Substitutions in a minibinder against a DUF1653 protein

The starting design was a 63-residue minibinder that lay with one helix and the edge of a small sheet against its target, a DUF1653 domain-containing protein from Moryella indoligenes. All structures and outcomes described here were computed, and none was verified by measurement.

Target sequence, possibly a single domain of the protein: MEMRKEPQPGEFYRHFKNRLYQVLSVAYDAETEAAFVVYQALYGDYRVWIRPLDNFMSEVDREKYPEVTQHWRFERVWPGSGSMGAEPGSERAGETVASPDDASLQQEAPSAFLLAFLDAKTAEEQRELLLAQLGSVTQRDLDSVCTACGISERTGDIESQARSIIRALALKARYESDRHRGRR

Starting binder: SKVLEKIEKIKPLMENRTSVFLQKGISWEDLILIYVYLKDNYRIRMFKKRNGQYVLLIKKKKQ

Folding the sequences together gives this model.
């Protein structure tokens, strides 16, 4: 069975060339009623694109791209997200590191993403870091970000939580930018 | 908050020491908040005990 669910607003997708996008909406041509996916690049200039729904949902052309292992042209970053009857799959960072200096202690650090995020000086830098690493962040990473940023909302769903954080950072970055312009 | 009270207690301790070891009452959330508040002025190393609790080592930065 290769039936696909249609994209929904807010869902994050990976293109087979390894670029990340977010669906903003599904729009319809007013005259033909043809469906288009409206989606935004999560890199570069963050351009908003449109694409016919059937093309967005189509398979990778294997003859043109024989080296690509991804089946669909766009695949969800978190395919289980949004089925809220079950606990979201927690990503494990399970590993053991023994410290030879103290048998009861193992050196552990927050993820490289989380450290970079916490060390960033502006909300725009924080937003860029998160978007660049979106495919690899864990629920624990996002919970830690919420703690650090004073975001009390916890959605229990990694995709929804990422959406909430990105929105909050965008607002904060806008206010930070306006304050700099207002001073000069 | 209880974390901010803990943080304010660390600063006087560092006046006479090169490092402080925090072993008790530290959740992951506490660790993140302590890091955020202290990282500009101190070096912070993090360890996990076998029982899952966290330990922080807070050191003065070199002048």
């Amino acid at each position: 069975m290769e039936m696909r669910k249609e994209p929904q607003p807010g869902e994050f997708y990976r293109h087979f060339k390894n670029r990340l996008y977010q669906v903003l909406s599904v729009a319809y041509d007013a005259e033909t009623e043809a469906a288009f996916v409206v989606y935004q690049a999560l890199y570069g200039d963050y351009r908003v694109w449109i694409r016919p729904l059937d093309n967005f949902m189509s398979e990778v052309d294997r003859e043109k791209y024989p080296e690509v292992t991804q089946h669909w042209r766009f695949e969800r970053v978190w395919p289980g997200s949004g089925s809220m009857g079950a606990e979201p799959g927690s990503e494990r960072a399970g590993e053991t590191v023994a410290s030879p200096d103290d048998a009861s202690l193992q050196q552990e650090a927050p993820s490289a993403f989380l450290l970079a995020f916490l060390d960033a000086k502006t909300a725009e830098e924080q937003r860029e870091l998160l978007l660049a690493q979106l495919g690899s962040v864990t629920q624990r990473d996002l919970d830690s970000v919420c703690t650090a940023c004073g975001i009390s909302e916890r959605t229990g769903d990694i995709e929804s939580q990422a959406r909430s954080i990105i929105r909050a950072l965008a607002l904060k970055a806008r206010y930070e930018s306006d304050r700099h312009r207002g001073r000069r | 908050s209880k974390v901010l009270e803990k943080i304010e207690k660390i600063k006087p301790l560092m006046e006479n020491r090169t490092s402080v070891f925090l072993q008790k009452g530290i959740s992951w959330e506490d660790l993140i908040l302590i890091y955020v508040y202290l990282k500009d002025n101190y070096r912070i190393r993090m360890f996990k005990k076998r029982n899952g609790q966290y330990v922080l080592l807070i050191k003065k930065k070199k002048q």

On the binder's second helix, Trp28 rested against target Pro110 and Arg140 and hydrogen-bonded to Ser144, while binder Tyr35 covered target Leu115 and Leu118. On its second strand, Met46 and Lys48 made backbone hydrogen bonds with target Glu108 and Gln106. Each variant was built from the best design so far, the incumbent, and compared with it.

The first variant put alanine in place of Leu33 and isoleucine in place of Val36, second-helix residues that had touched target Thr147 and Ala148, respectively. It ended up a weaker binder in the prediction, with no reliable position on the target. Alanine offers less nonpolar surface and isoleucine needs more room, so either could have spoiled the fit.

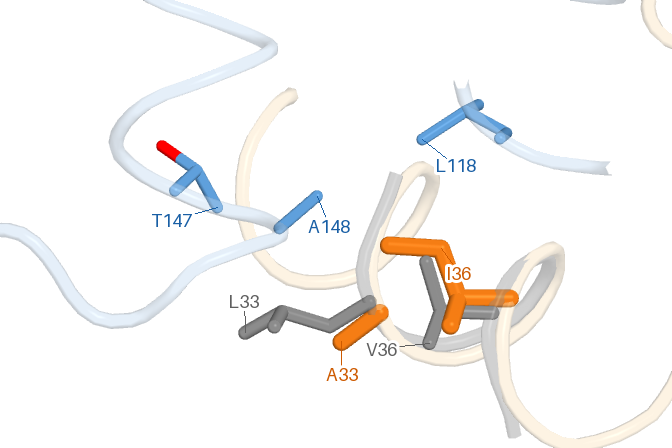
Alanine in place of Leu33 and isoleucine in place of Val36, overlaid on the earlier pose by target Leu118, Thr147 and Ala148, with old side chains gray, new ones orange and target residues blue. Each close-up shows one of several predicted models, with close polar atoms joined by dashes; the text follows the consensus of the predictions, so the two can differ.

Next came methionine in place of Ile32 and glutamine in place of Met46. The isoleucine had sat against target Ser144, Thr147 and Ala148, and the methionine against target Pro110. Predicted binding was reduced, and the model could not place the binder with confidence. The helix had acquired a more flexible side chain and the strand a more polar one, but their effects could not be separated.

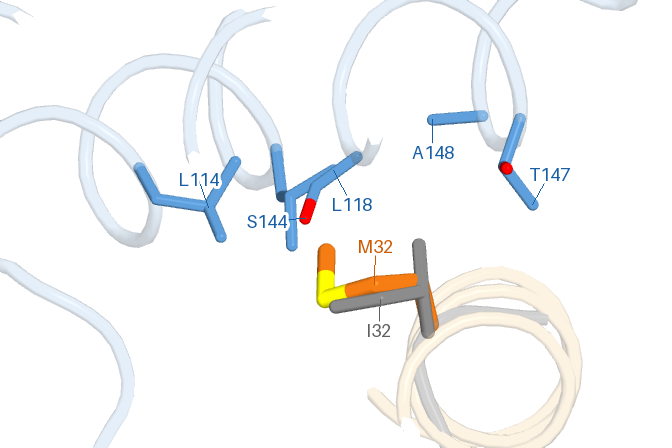
Methionine in place of Ile32, overlaid on the earlier pose near target Ser144, Thr147 and Ala148.

Tyrosine in place of Ile32 then changed that same helix contact on its own. The modelled interaction suffered, and no dependable pose emerged. A large aromatic ring probably did not fit where the binder's helix ran close to small target side chains.

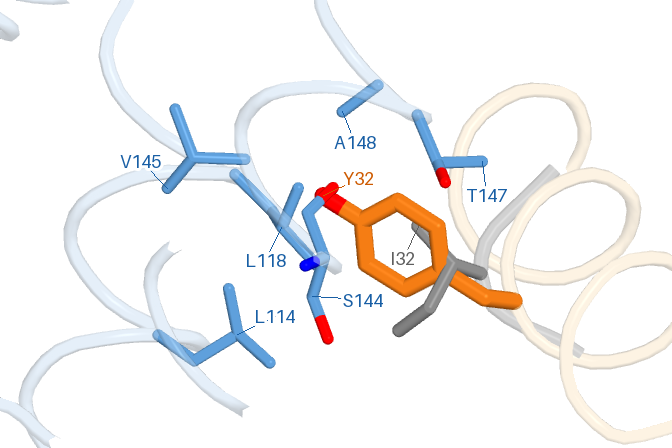
Tyrosine in place of Ile32, overlaid on the earlier pose among target Leu114, Leu118, Ser144 and Ala148.

The following variant had lysine in place of Asn16, a first-helix residue with no consistent target contact. This appeared favorable to predicted binding, and the variant became the incumbent. The lysine found no steady partner either, and binder Val36 lost its contact with target Ala148, so the contacts did not explain the gain.

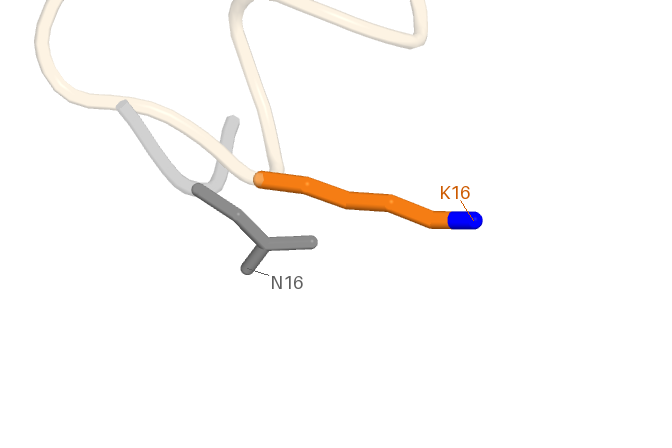
Lysine in place of Asn16, with no target residue near enough to draw.

In the adjoining loop, lysine went in place of Arg17, which also lacked a lasting target contact. The complex was predicted to form far less readily, and its arrangement became uncertain. Both side chains are positively charged, and nothing at the interface accounted for so large an effect.

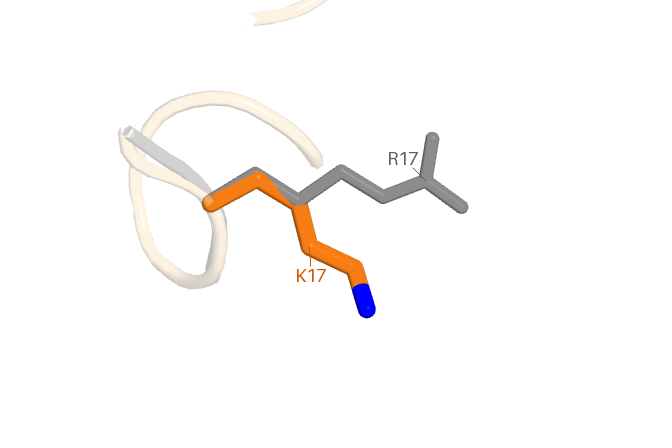
Lysine in place of Arg17, overlaid on the earlier pose, with no target residue close enough to show.

Tyrosine in place of Lys39 was paired with isoleucine in place of Tyr54. The lysine, on the second helix, had lain against target Leu118 and Asp119, near the like charge of target Lys121. The tyrosine, on the third strand, had grazed target Arg140. The result was a much weaker predicted binder without a trustworthy pose. Losing a positive charge beside the aspartate may have mattered, though the strand substitution could also have been responsible.

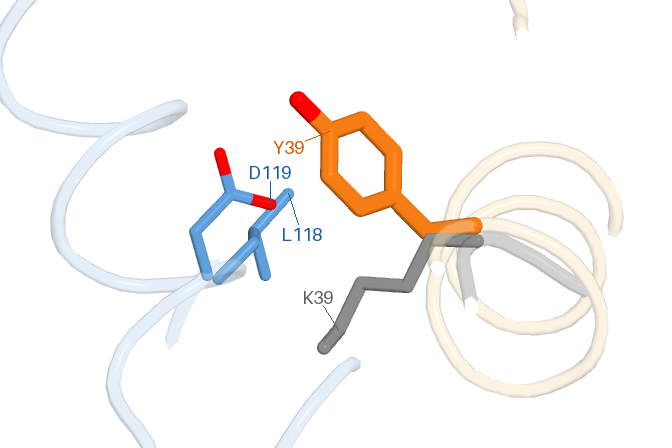
Tyrosine in place of Lys39, overlaid on the earlier pose beside target Leu118 and Asp119.

Another variant carried valine in place of Ile26, a loop residue without a regular target partner, and aspartate in place of Glu29, which had leaned on target Thr147 from the second helix. Computed binding was reduced. Val26 made no steady contact, while Asp29 kept touching the threonine and added a hydrogen bond to it. Elsewhere, target Lys121 lost both its salt bridge to binder Asp40 and its proximity to binder Lys39. A new hydrogen bond thus did not guarantee a better design.

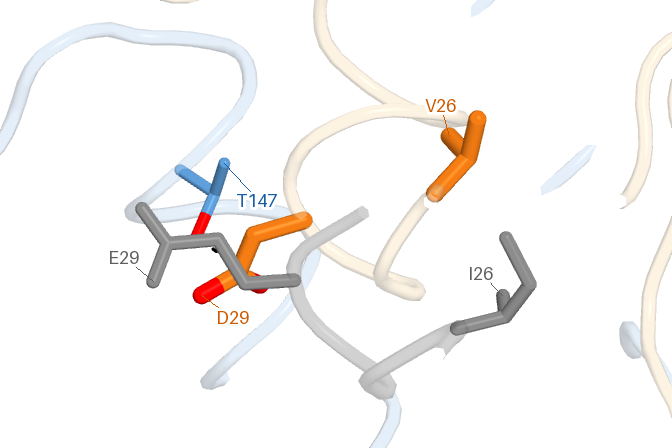
Aspartate in place of Glu29 and valine in place of Ile26, with target Thr147.

Lysine in place of Arg17 returned, now with valine in place of Ser19 on the first strand. Neither old residue had held a steady target contact. The predicted interaction benefited, and both substitutions joined Lys16 in the new incumbent. The binder shifted, bringing Lys17 onto target Tyr28 and Val19 onto target Ala30. Binder Leu13 reached target Glu33, and binder Phe47 gained packing on target Val48 and Leu105, while binder Tyr35 and Lys39 stopped packing against target Asp119. Since Lys17 alone had fared badly in the same background, the valine made the difference. Being nonpolar and well suited to strands, it plausibly helped this segment settle along the target.

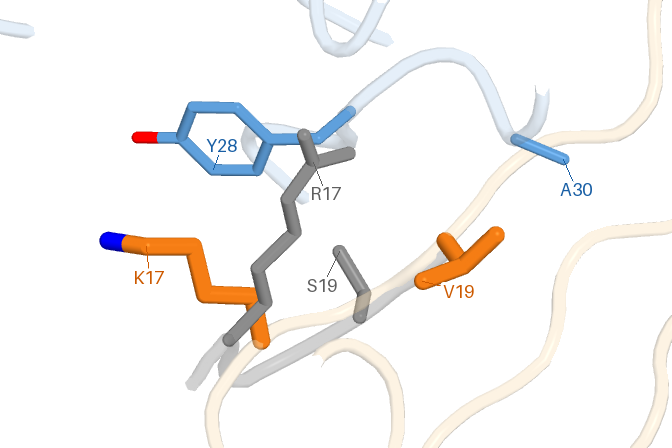
Valine in place of Ser19 and lysine in place of Arg17 by target Tyr28 and Ala30, with the old binder overlaid on the new pose.

Valine in place of Leu22 shortened a loop residue that had rested on target Phe36. In the model this was strongly unfavorable to binding. The valine still met Phe36 and also touched target Ile50, so the contacts offered no clear explanation. Leucine's longer reach may have filled this hydrophobic patch better.

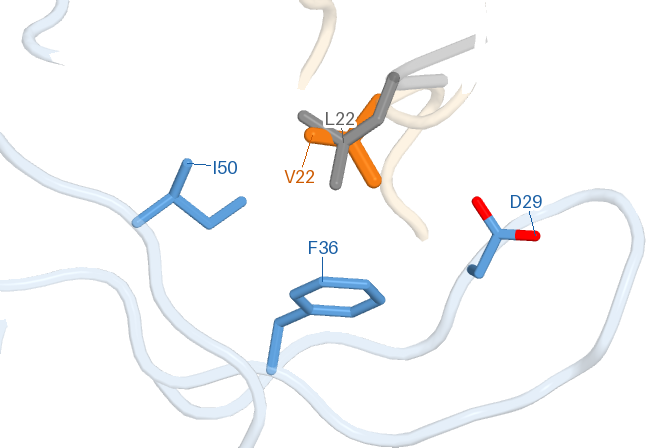
Valine in place of Leu22, with target Asp29, Phe36 and Ile50.

On the third strand, aspartate went in place of Leu57, which had only brushed target Ala27 and Val38. The complex was expected to form much less readily. The aspartate held no target contact, and the binder moved, losing its contacts with target Tyr28, Glu33 and Val48, although binder Trp28 picked up target Ala109. A charge was probably costly in these nonpolar surroundings, for the interface or for the binder's own fold.

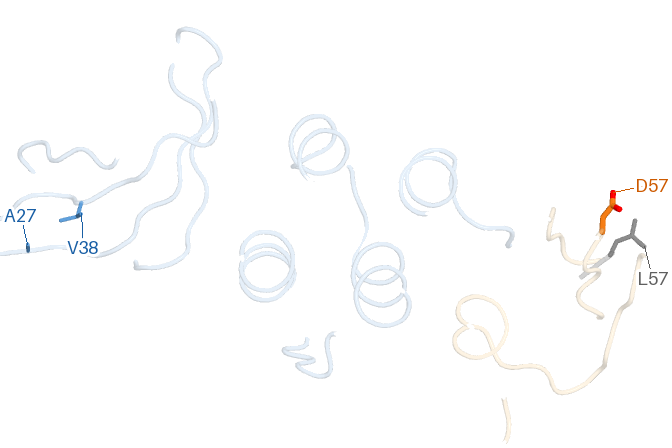
Aspartate in place of Leu57, with target Ala27 and Val38.

The first helix then received arginine in place of Lys9, which had no stable target contact, and valine in place of Ile10, which had touched target Ala30. This gave a far stronger predicted binder, and both substitutions were carried forward. Arg9 still had no steady partner and Val10 still met Ala30. A like-charge approach between binder Arg50 and target Arg47 disappeared, as did a hydrogen bond from binder Tyr54 to target Arg140. Less repulsion might have helped, but the Val22 variant had shed the same pairing and done poorly. The gain remained largely unexplained, and neither substitution could be credited alone.

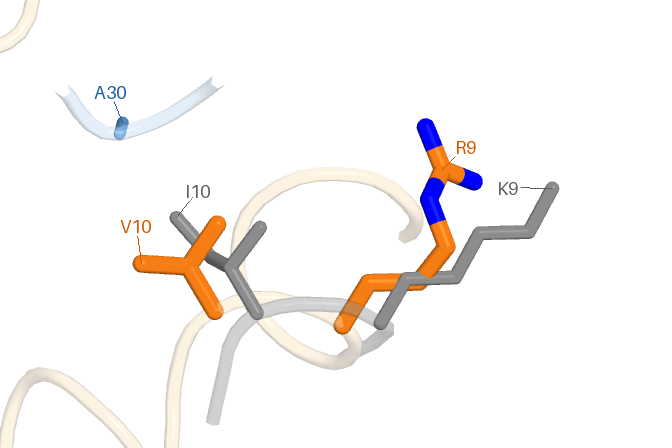
Valine in place of Ile10 and arginine in place of Lys9, with target Ala30.

Glutamine in place of Leu57 revisited the light contact with target Ala27 and Val38. Predicted binding fell sharply. The glutamine found no partner, and the binder shifted so that its Ile32 gained target Leu118, Thr147 and Ala148 while its Val10, Leu13 and Lys17 lost their contacts. With a neutral polar residue faring as a charged one had, the position seemed to need a hydrophobic side chain.

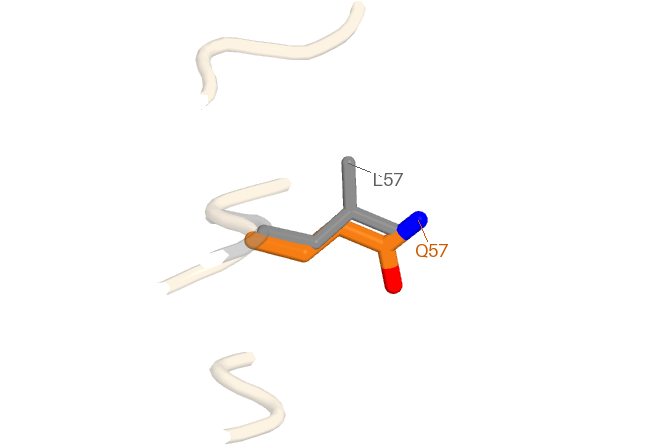
Glutamine in place of Leu57, with the old binder overlaid on the new pose and no target residue near enough to draw.

Arginine in place of Lys6 altered a first-helix residue that had just reached target Glu31. The computed interaction was essentially unaffected, and the incumbent stayed. The arginine formed a salt bridge with Glu31, and binder Tyr54 regained its hydrogen bond to target Arg140. Such polar pairings may have earned little because water competes for the same groups.

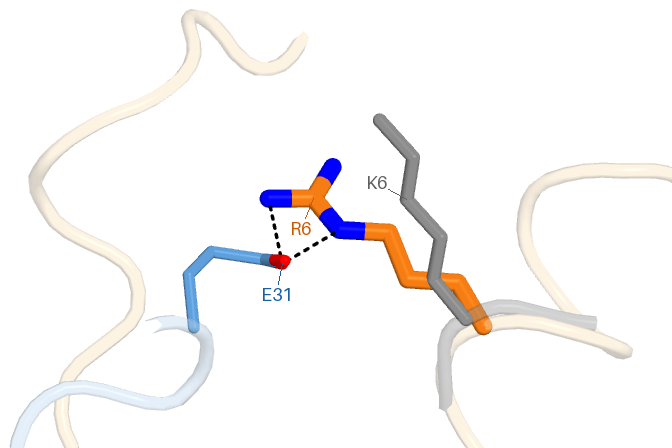
Arginine in place of Lys6, with target Glu31.

Isoleucine in place of Leu13 came together with tyrosine in place of Phe47. The leucine had touched target Glu33, and the phenylalanine, on the second strand, had nestled among target Val48, Leu105, Gln106 and Gln107. The pair appeared highly unfavorable to predicted binding and left the pose unresolved. The added hydroxyl may have been hard to bury, or the beta-branched isoleucine may have disturbed the first helix.

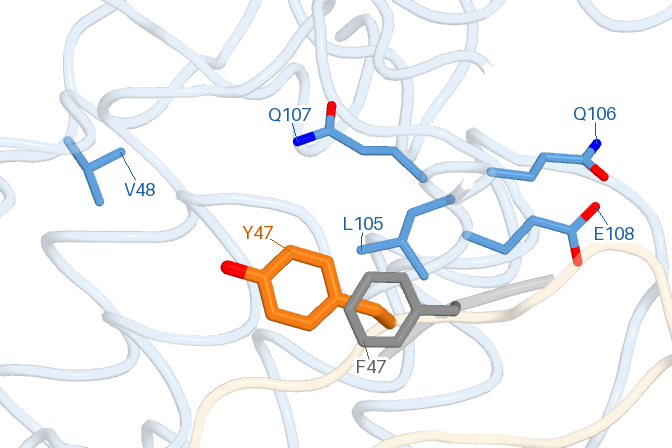
Tyrosine in place of Phe47, with target Val48 and Leu105 through Glu108.

The second helix next took phenylalanine in place of Trp28 and valine in place of Leu33. The tryptophan had engaged target Pro110, Arg140 and Ser144, and the leucine target Thr147. The complex was predicted to form far less readily. Phe28 only skimmed Ser144, and Val33 had no steady contact. Both replacements are smaller, and phenylalanine lacks tryptophan's hydrogen-bonding ring NH, so lost packing and the lost bond were likely causes.

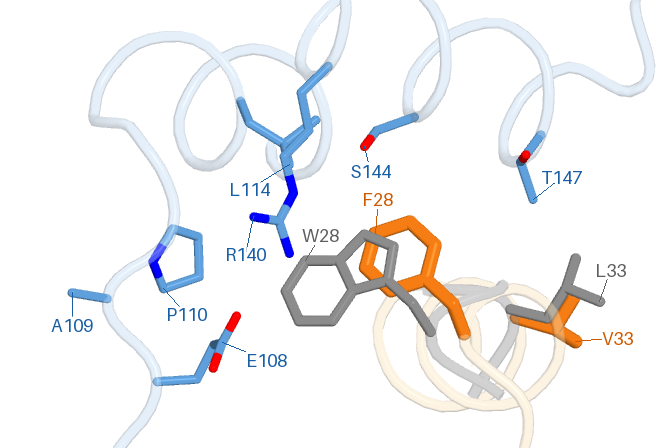
Phenylalanine in place of Trp28 and valine in place of Leu33, with target Pro110, Arg140, Ser144 and Thr147.

Leucine in place of Val19 and phenylalanine in place of Leu33 enlarged the residues that had met target Ala30 and Thr147, respectively. The binder came out much weaker in the prediction and could not be placed reliably. Crowding at either site was a possible reason.

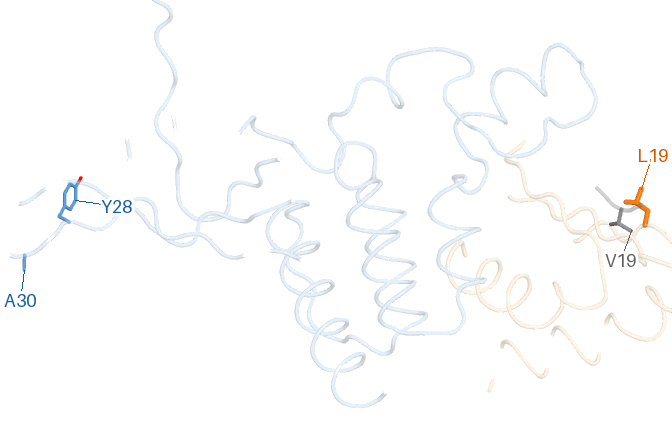
Leucine in place of Val19, with target Tyr28 and Ala30.

Phenylalanine in place of Leu22 was combined with glutamate in place of Met46. The leucine had covered target Phe36 and Ile50, while the methionine had lain on target Pro110 and paired with the backbone of Glu108. Modelled binding was greatly reduced. Neither new residue held a target contact, and the binder moved, gaining packing at target Thr147 and Ala148 as its Val10, Leu13 and Lys17 let go. The ring may have been too bulky, or the glutamate repelled by target Glu108.

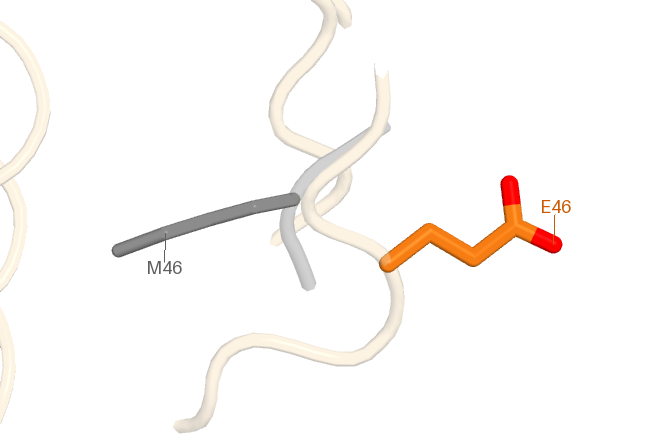
Glutamate in place of Met46, with the old binder overlaid on the new pose and no target residue close enough to show.

The best design overall carried arginine in place of Lys9, valine in place of Ile10, lysine in place of Asn16, lysine in place of Arg17 and valine in place of Ser19. It was predicted to bind far better than the starting design, with a confidently modelled interface.

Final binder: SKVLEKIERVKPLMEKKTVVFLQKGISWEDLILIYVYLKDNYRIRMFKKRNGQYVLLIKKKKQ

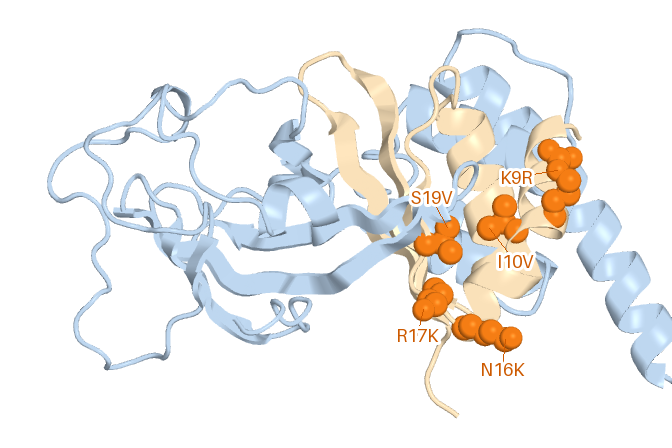
The whole final complex, with the target pale blue, the binder pale orange and the side chains that differ from the start as orange spheres.

The predictions favored a binder that held several parts of this target at once. Along the target's stretch from Ala27 to Glu33, binder Val20 made backbone hydrogen bonds to Tyr28 and Ala30. Around it, the preferred design had compact valines at binder positions 10 and 19 against target Ala30, and leucine at 22 over target Phe36 and Ile50. Along target Leu105 to Pro110, backbone pairing through binder Met46 and Lys48 was supported by nonpolar packing from Met46 and Phe47 and a salt bridge from Lys48 to target Glu108. Against the target's helices, the predictions favored a large hydrogen-bonding ring at binder Trp28 and aliphatic side chains at 32, 33 and 36, with binder Tyr35 on target Leu115 and Leu118 and binder Lys39 paired with target Asp119.

The clearest things to avoid in the binder were a polar residue at 57, tyrosine at 32, valine at 22, and lysine at 17 without valine at 19. Polar replacements for Met46, tyrosine at 47, a smaller ring at 28 and resizing Leu33 were also disfavored, though each was seen only alongside another substitution. Variants that added a hydrogen bond to target Thr147 or a salt bridge to target Glu31 brought no predicted gain.